How can a small helical protein grip a surface that mixes long, positively charged side chains with aromatic rings? Charged groups need partners to make up for the water they lose on burial, while rings need close packing. This site on the bacterial CRISPR-associated endoribonuclease Cas2 presents both problems to a 90-residue minibinder.

Target sequence: MGRKPRPAMSEYASVWLIAMFDLPVKERDERREYRQFHDLLVSEGFLRLQFSVYARYFQSEEASEARRRRLCVSLPPGGQVRLLSVTDHQFGKMEVFHGKLRAEPERRPEQLSLF

Starting binder sequence: GGPTIRERIEDIENLKDLAKELERIMVDIAEQEKKVNEPLRDILATLRSDLGHIVGQIKEIPNGDKDALEDFKGRVYDAVKDYKQQALAQ

The two are predicted to dock like this:
Amino acid sequence: MGRKPRPAMSEYASVWLIAMFDLPVKERDERREYRQFHDLLVSEGFLRLQFSVYARYFQSEEASEARRRRLCVSLPPGGQVRLLSVTDHQFGKMEVFHGKLRAEPERRPEQLSLF
Amino acid sequence: GGPTIRERIEDIENLKDLAKELERIMVDIAEQEKKVNEPLRDILATLRSDLGHIVGQIKEIPNGDKDALEDFKGRVYDAVKDYKQQALAQ
């Protein structure tokens, strides 16, 4: 019985990890926890799509899953957080509207030239 | 030029007045959306929507809460910072 070959890099779809949250803000501690979670998402490279909806591009589902697990350890104690990974293909199909005007979804980040 | 968003809100002393000024800023942003093309227009619409959500949260909090006032000013500054970064990337 042969072992499965290692998957080729082309078999790993690039993905977006989407974080959607509804966090309370009435109490001082709640506002602090909101800011900490917001700052965590920003420091982790998440792009803000809209109010309380953030997403980050990953080159593989494996990378996205590892990040999702790390976010789960750092969740604020109140409110609700939803995490969803979608392929870059599905993300590109997202329809975006400002009122009745259609817009394009966000693009994967450009590679940074270090030199 | 007119005053920056920071300059319009930094001296506000209560949440009700902050909400009122944010609503005026949202009207000004909506006027700017009419004058610009798609990349910047979308970014402005996002900022306006962010401010609208912030206004909604403010209205649920007692007007005299000074800690909340400062926290929500910070939320506005963060939203403006995100807008500026997105606009520069275009």

All structures and outcomes here come from computed predictions, not from measurements of binding. Each candidate makes one swap in the best design so far, initially the starting binder, and is compared with it.

Binder Arg75, in helix 4, hydrogen-bonds to target Tyr34 and lies against it. What does p.Arg75Leu do?

Prediction: The swap is predicted to weaken binding, and no reliable complex emerges. Leucine is shorter and cannot hydrogen-bond through its side chain, so it may hold the tyrosine less well.

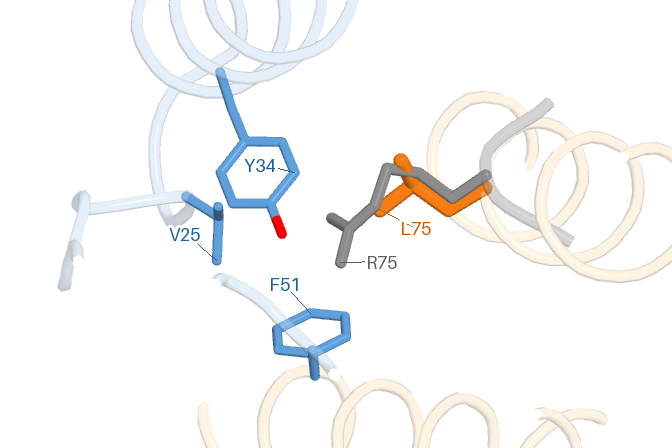
The p.Arg75Leu swap near target Val25, Tyr34 and Phe51, with the old side chain gray, the new one orange and target residues blue. In every panel, a dashed line is a polar contact in that particular model; only those that persist from model to model count as bonds in the text.

Binder Asp67, in helix 4, rests against target Arg28 and forms a salt bridge with it. How does p.Asp67Tyr fare?

Prediction: This candidate is a poorer predicted binder, with an uncertain placement. A ring can stack on arginine, but that probably cannot replace the charge pair.

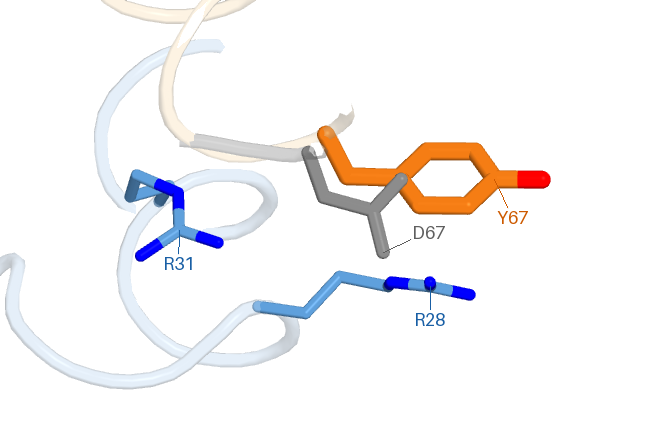
The p.Asp67Tyr variant laid onto the earlier pose, with target Arg28 and Arg31.

Binder His53, in helix 3, sits against target Phe51. What follows from p.His53Glu?

Prediction: Glutamate is predicted to impair binding, and the model finds no dependable fit. A negative charge is likely a poor neighbour for the ring's electron-rich face.

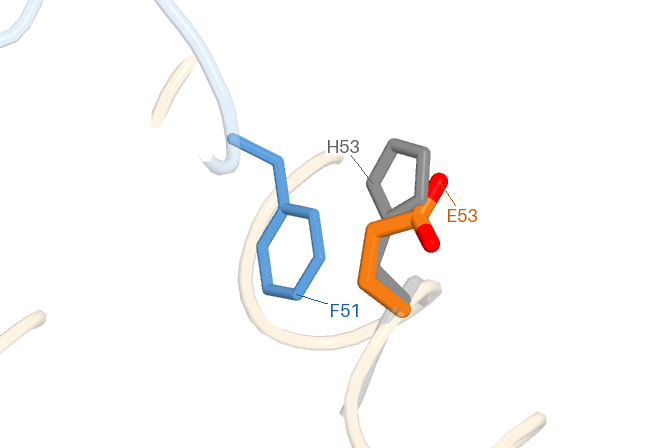
The p.His53Glu variant laid onto the earlier pose, with target Phe51.

What if the same histidine beside target Phe51 takes a positive charge, through p.His53Lys?

Prediction: Lysine is predicted to diminish binding too, leaving the pose in doubt. Since neither charge helps, histidine's compact shape may be what matters.

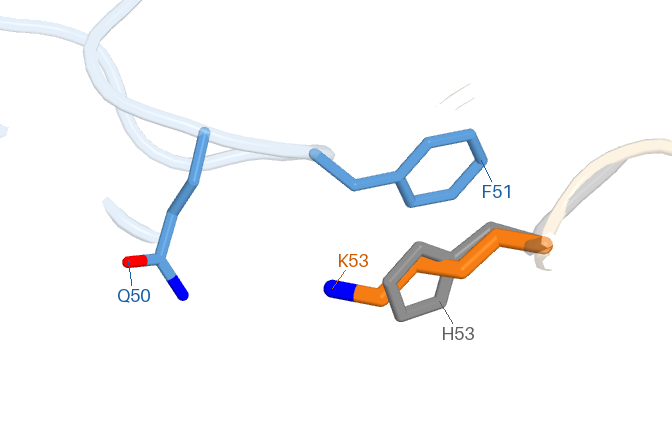
The p.His53Lys swap with target Gln50 and Phe51.

Binder Gln57, in helix 3, contacts target Val25. What is the effect of p.Gln57Leu?

Prediction: The swap is predicted to weaken binding. Leucine would seem a natural partner for valine, and without a trustworthy structure the contacts offer no explanation.

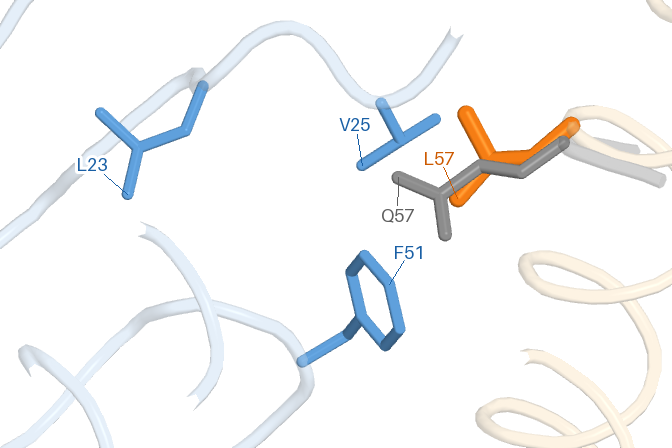
The p.Gln57Leu swap with target Leu23, Val25 and Phe51.

Binder Glu60, in helix 3, only grazes target Lys26. How does p.Glu60Arg compare?

Prediction: It gives a poorer predicted binder that cannot be placed with confidence. Reversing the charge may bring repulsion from the lysine.

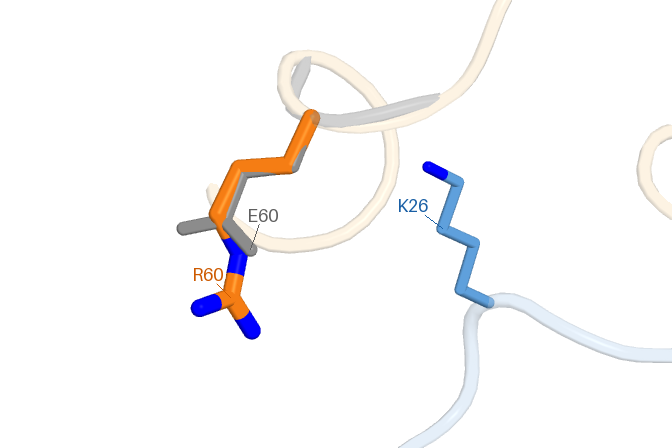
The p.Glu60Arg swap with target Lys26.

Binder Asp71, in helix 4, lies against target Arg31 in a salt bridge. What happens with p.Asp71Gln?

Prediction: Glutamine is predicted to impair binding, and the arrangement of the chains is unresolved. An amide can hydrogen-bond but cannot offset arginine's charge, which is the likely cost.

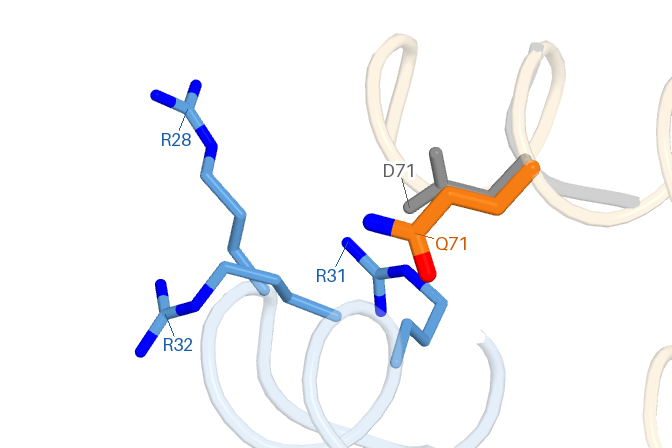
The p.Asp71Gln variant laid onto the earlier pose, with target Arg28, Arg31 and Arg32.

Binder Arg75 still has its hydrogen bond and packing with target Tyr34. What does p.Arg75His bring?

Prediction: This swap is predicted to diminish binding, with no credible docking. Like leucine, histidine may lack the reach and flexibility this position needs.

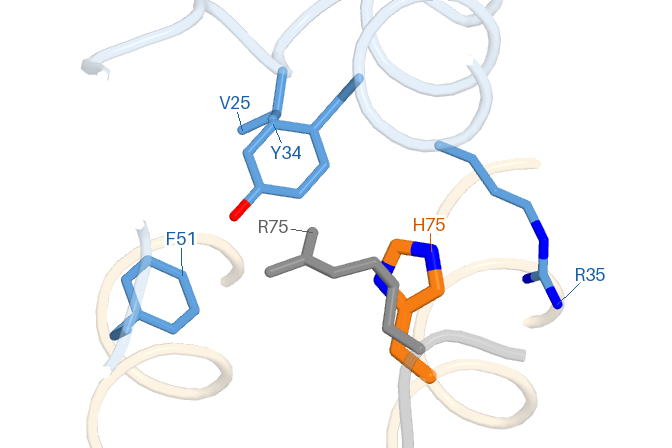
The p.Arg75His swap with target Val25, Tyr34, Arg35 and Phe51.

Binder His53 meets target Phe51 with a small, polar ring. How does p.His53Phe perform?

Prediction: The candidate is a poorer predicted binder, again without a settled pose. Aromatic character alone seems insufficient, so histidine's size or polarity may count. The starting binder remains the best design so far.

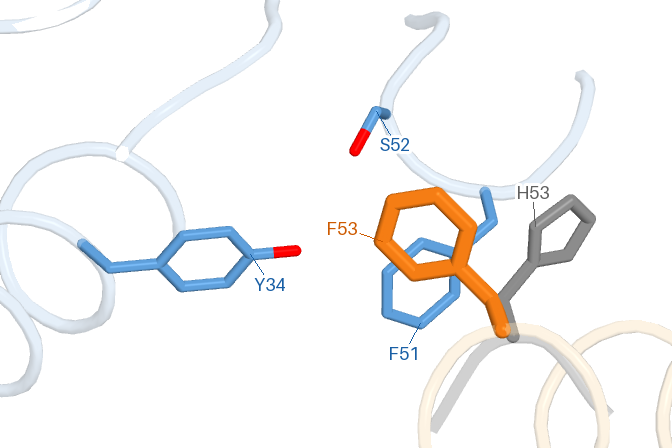
The p.His53Phe swap with target Tyr34, Phe51 and Ser52.

Binder Gly74, in helix 4, makes only marginal contact with target Arg35. What comes of p.Gly74Met?

Prediction: Methionine is predicted to boost binding greatly, and this becomes the best design so far. The new side chain lies against target Arg35. Elsewhere, binder Thr46 meets target Gln50, binder Asp50 meets target Phe51, and binder Asp82 gains a salt bridge to target Arg48. Methionine probably covers the nonpolar stretch of Arg35, and it favors a helix more than glycine does. Both effects could help seat the wider interface.

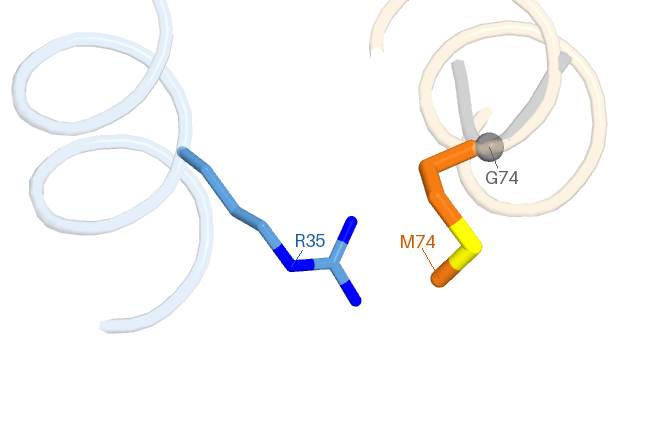
The p.Gly74Met swap with target Arg35.

With Met74 now beside it, binder Arg75 is the residue that hydrogen-bonds to and contacts target Tyr34. What does p.Arg75Met do?

Prediction: The swap is predicted to strengthen binding and joins Met74 in the best design so far. Met75 nestles against target Arg31, Tyr34 and Arg35. Binder Asp50 also gains a hydrogen bond to the backbone of target Phe51, and binder Asp82 settles against target His38. Methionine plausibly keeps much of arginine's reach and flexibility without adding positive charge among target arginines. Leucine and histidine were tried without Met74, however, so the difference may also depend on that neighbour.

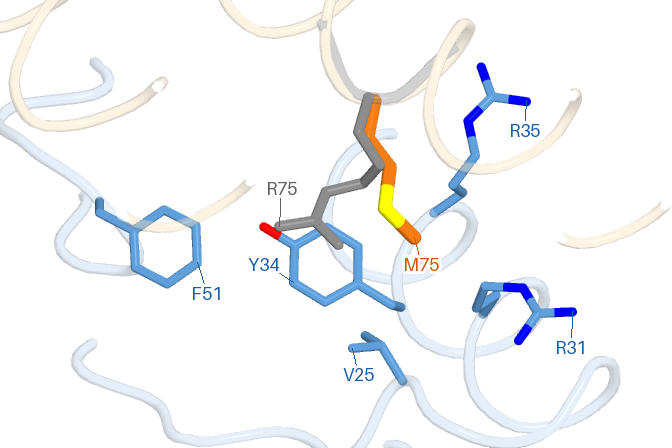
The p.Arg75Met swap with target Val25, Arg31, Tyr34, Arg35 and Phe51.

Binder Asp82, in helix 4, touches target His38 and Arg48, hydrogen-bonding to the first and forming a salt bridge with the second. How does p.Asp82Glu fare?

Prediction: Predicted binding is about the same, so Asp82 stays. Glutamate keeps those interactions and adds a hydrogen bond to target Tyr54, while binder Gln86 reaches target Leu47. However, both binder methionines lose contact with target Arg35, and Met75 also leaves target Arg31. The gains and losses may cancel.

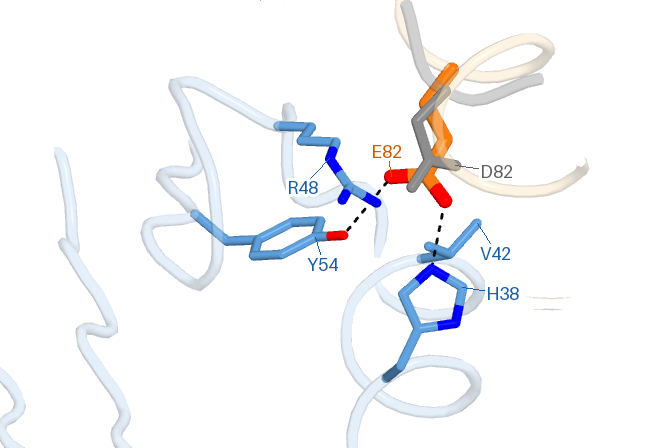
The p.Asp82Glu swap with target His38, Val42, Arg48 and Tyr54.

Binder Asp71 still lies against target Arg31 and pairs with its charge. What results from p.Asp71Trp?

Prediction: Tryptophan is predicted to impair binding severely. It touches target Val25, Arg31 and Tyr34, binder Asp65 and Asp67 form salt bridges to Arg31, and binder Gln57 meets target Phe51. Yet binder Asp42 leaves target Ala103, binder Thr46 leaves target Gln50, and binder Asp50 loses its hydrogen bond to the target backbone. As with glutamine, removing this position's charge is the likely problem, and the added bulk may also shift helix 3.

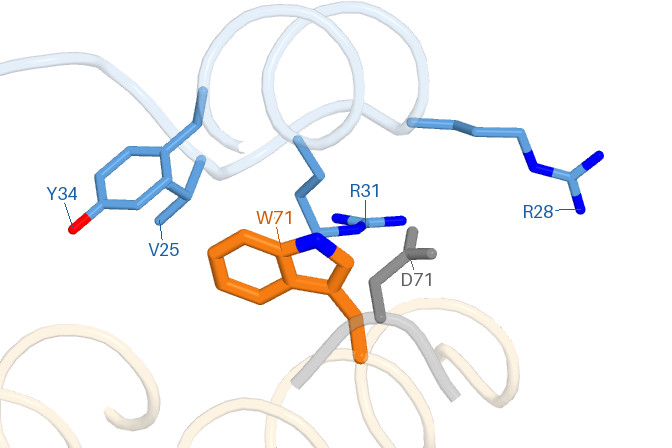
The p.Asp71Trp swap with target Val25, Arg28, Arg31 and Tyr34.

Binder Ile61, in a loop, leans on target Lys26. What is the effect of p.Ile61Leu?

Prediction: Predicted binding hardly changes, and Ile61 is retained. Leucine makes the same contact, suggesting that either shape can cover the lysine's carbon chain.

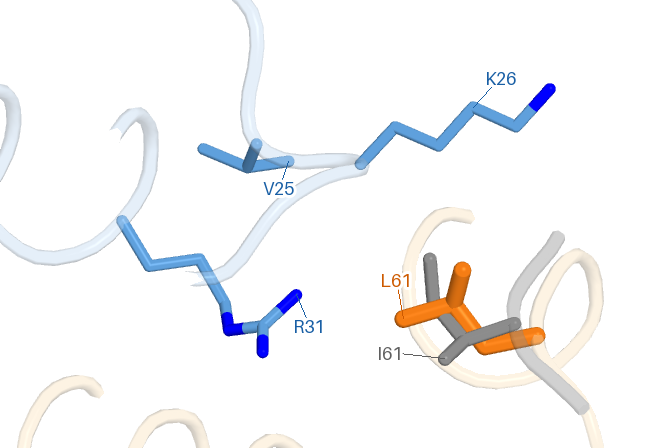
The p.Ile61Leu swap with target Val25, Lys26 and Arg31.

Binder Glu38, in helix 3, just brushes target Arg102. How does p.Glu38Met compare?

Prediction: The candidate is about equal as a predicted binder and is not carried forward. Methionine contacts target Leu101 and Ala103, and binder Asp42 gains a hydrogen bond to target His98. Extra contact with this loop at the edge of the site may be worth little.

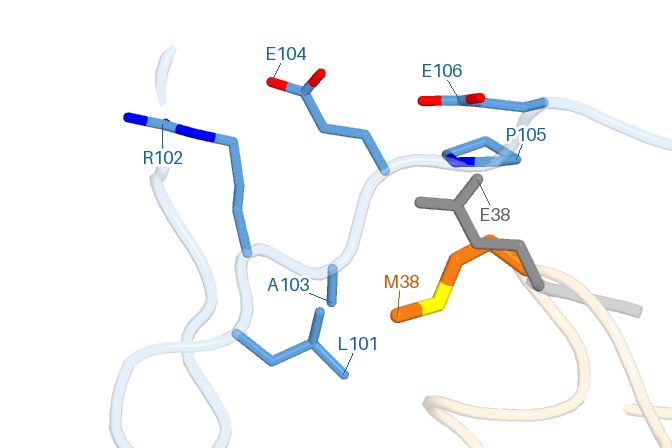
The p.Glu38Met swap, with the old binder laid onto the new pose, beside target Leu101 through Glu106.

Binder Asp50, in helix 3, forms a salt bridge with target Arg48, touches target Phe51 and hydrogen-bonds to its backbone. What follows from p.Asp50Asn?

Prediction: The swap is predicted to weaken binding sharply. Asparagine keeps both interactions with Phe51, which binder Ile54 and Gln57 now touch as well, but the salt bridge is gone. Binder Thr46 also parts from target Gln50, and binder Asp82 from target His38. Because asparagine is so close to aspartate in shape, the missing charge is the probable cause.

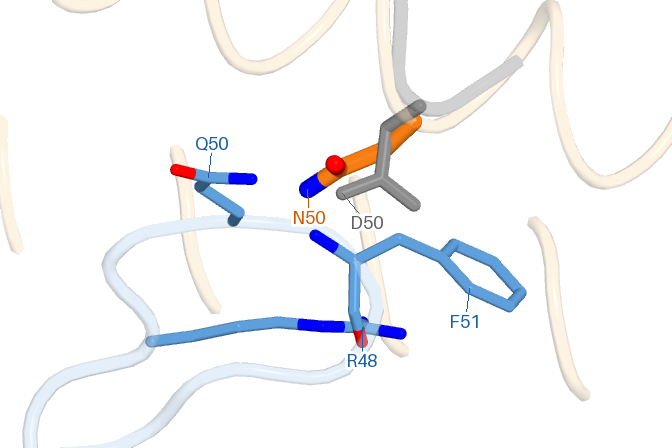
The p.Asp50Asn swap with target Arg48, Gln50 and Phe51.

Binder His53 continues to rest on target Phe51. What does p.His53Phe do with Met74 and Met75 present?

Prediction: It yields a much poorer predicted binder, for which no reliable complex is found. The methionines do not make up for the swap, which again suggests a need for histidine's small, polar ring.

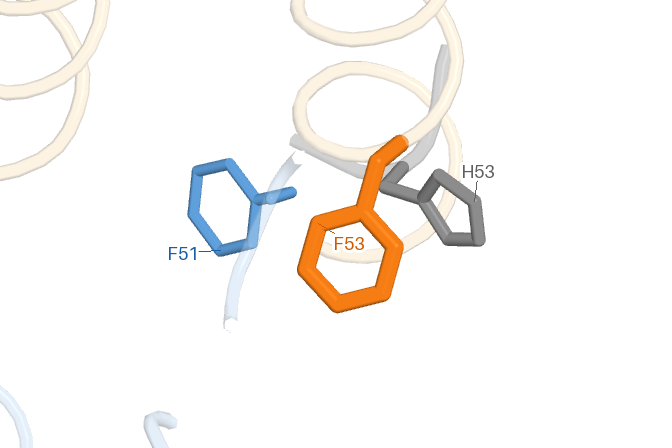
The p.His53Phe swap with target Phe51.

Binder Asp82 holds target His38 by a hydrogen bond and target Arg48 by a salt bridge, touching both. What happens with p.Asp82Phe?

Prediction: Phenylalanine is predicted to diminish binding greatly. It contacts target Val42, Leu47, Arg48 and Tyr54 but gives up both polar interactions. New links from binder Asp42 to target His98 and from binder Asp65 to target Arg31 do not compensate. The binder methionines lose the same contacts as they do with the tolerated glutamate, so the loss of the acidic group is the likelier explanation.

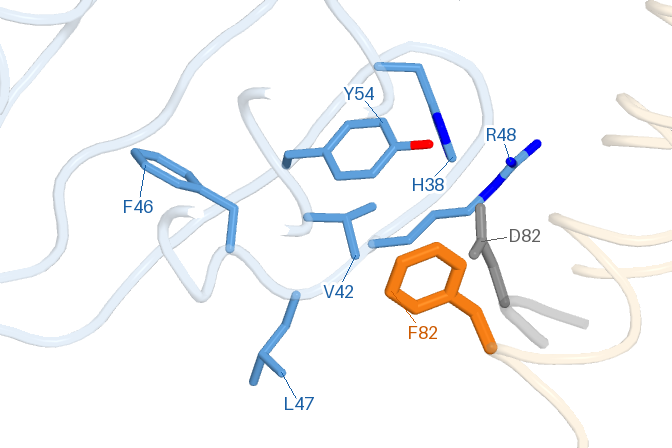
The p.Asp82Phe swap with target His38, Val42, Phe46, Leu47, Arg48 and Tyr54.

The best design overall carries p.Gly74Met and p.Arg75Met. It is a far better predicted binder than the starting design, and its interface is modelled with confidence.

Final binder sequence: GGPTIRERIEDIENLKDLAKELERIMVDIAEQEKKVNEPLRDILATLRSDLGHIVGQIKEIPNGDKDALEDFKMMVYDAVKDYKQQALAQ

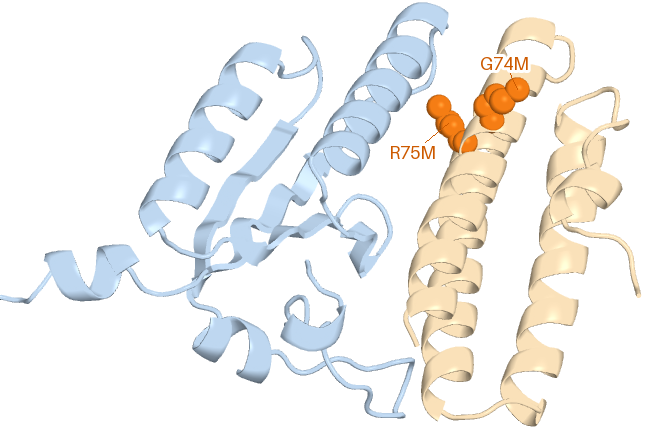
The final complex, with the target pale blue, the binder pale orange and side chains that differ from the start shown as orange spheres.

For this target, the predictions favor a flexible nonpolar patch flanked by acids. Methionines at binder positions 74 and 75 cover target Arg31, Tyr34 and Arg35. Binder Asp67 pairs with target Arg28, binder Asp71 with target Arg31, and binder Asp50 and Asp82 with target Arg48, with glutamate serving about as well at position 82. Binder Asp78 also pairs with target Arg35, though no swap tests it.

The predictions also favor keeping binder His53 against target Phe51 and binder Gln57 against target Val25. There is more latitude at binder position 61, which takes isoleucine or leucine, and at position 38, which takes glutamate or methionine. They argue against leucine or histidine at binder position 75, at least without Met74, and against a positive charge near target Lys26. Above all, they argue against trading the arginine-paired acids for amides or aromatic rings, even when the replacement touches more of the target.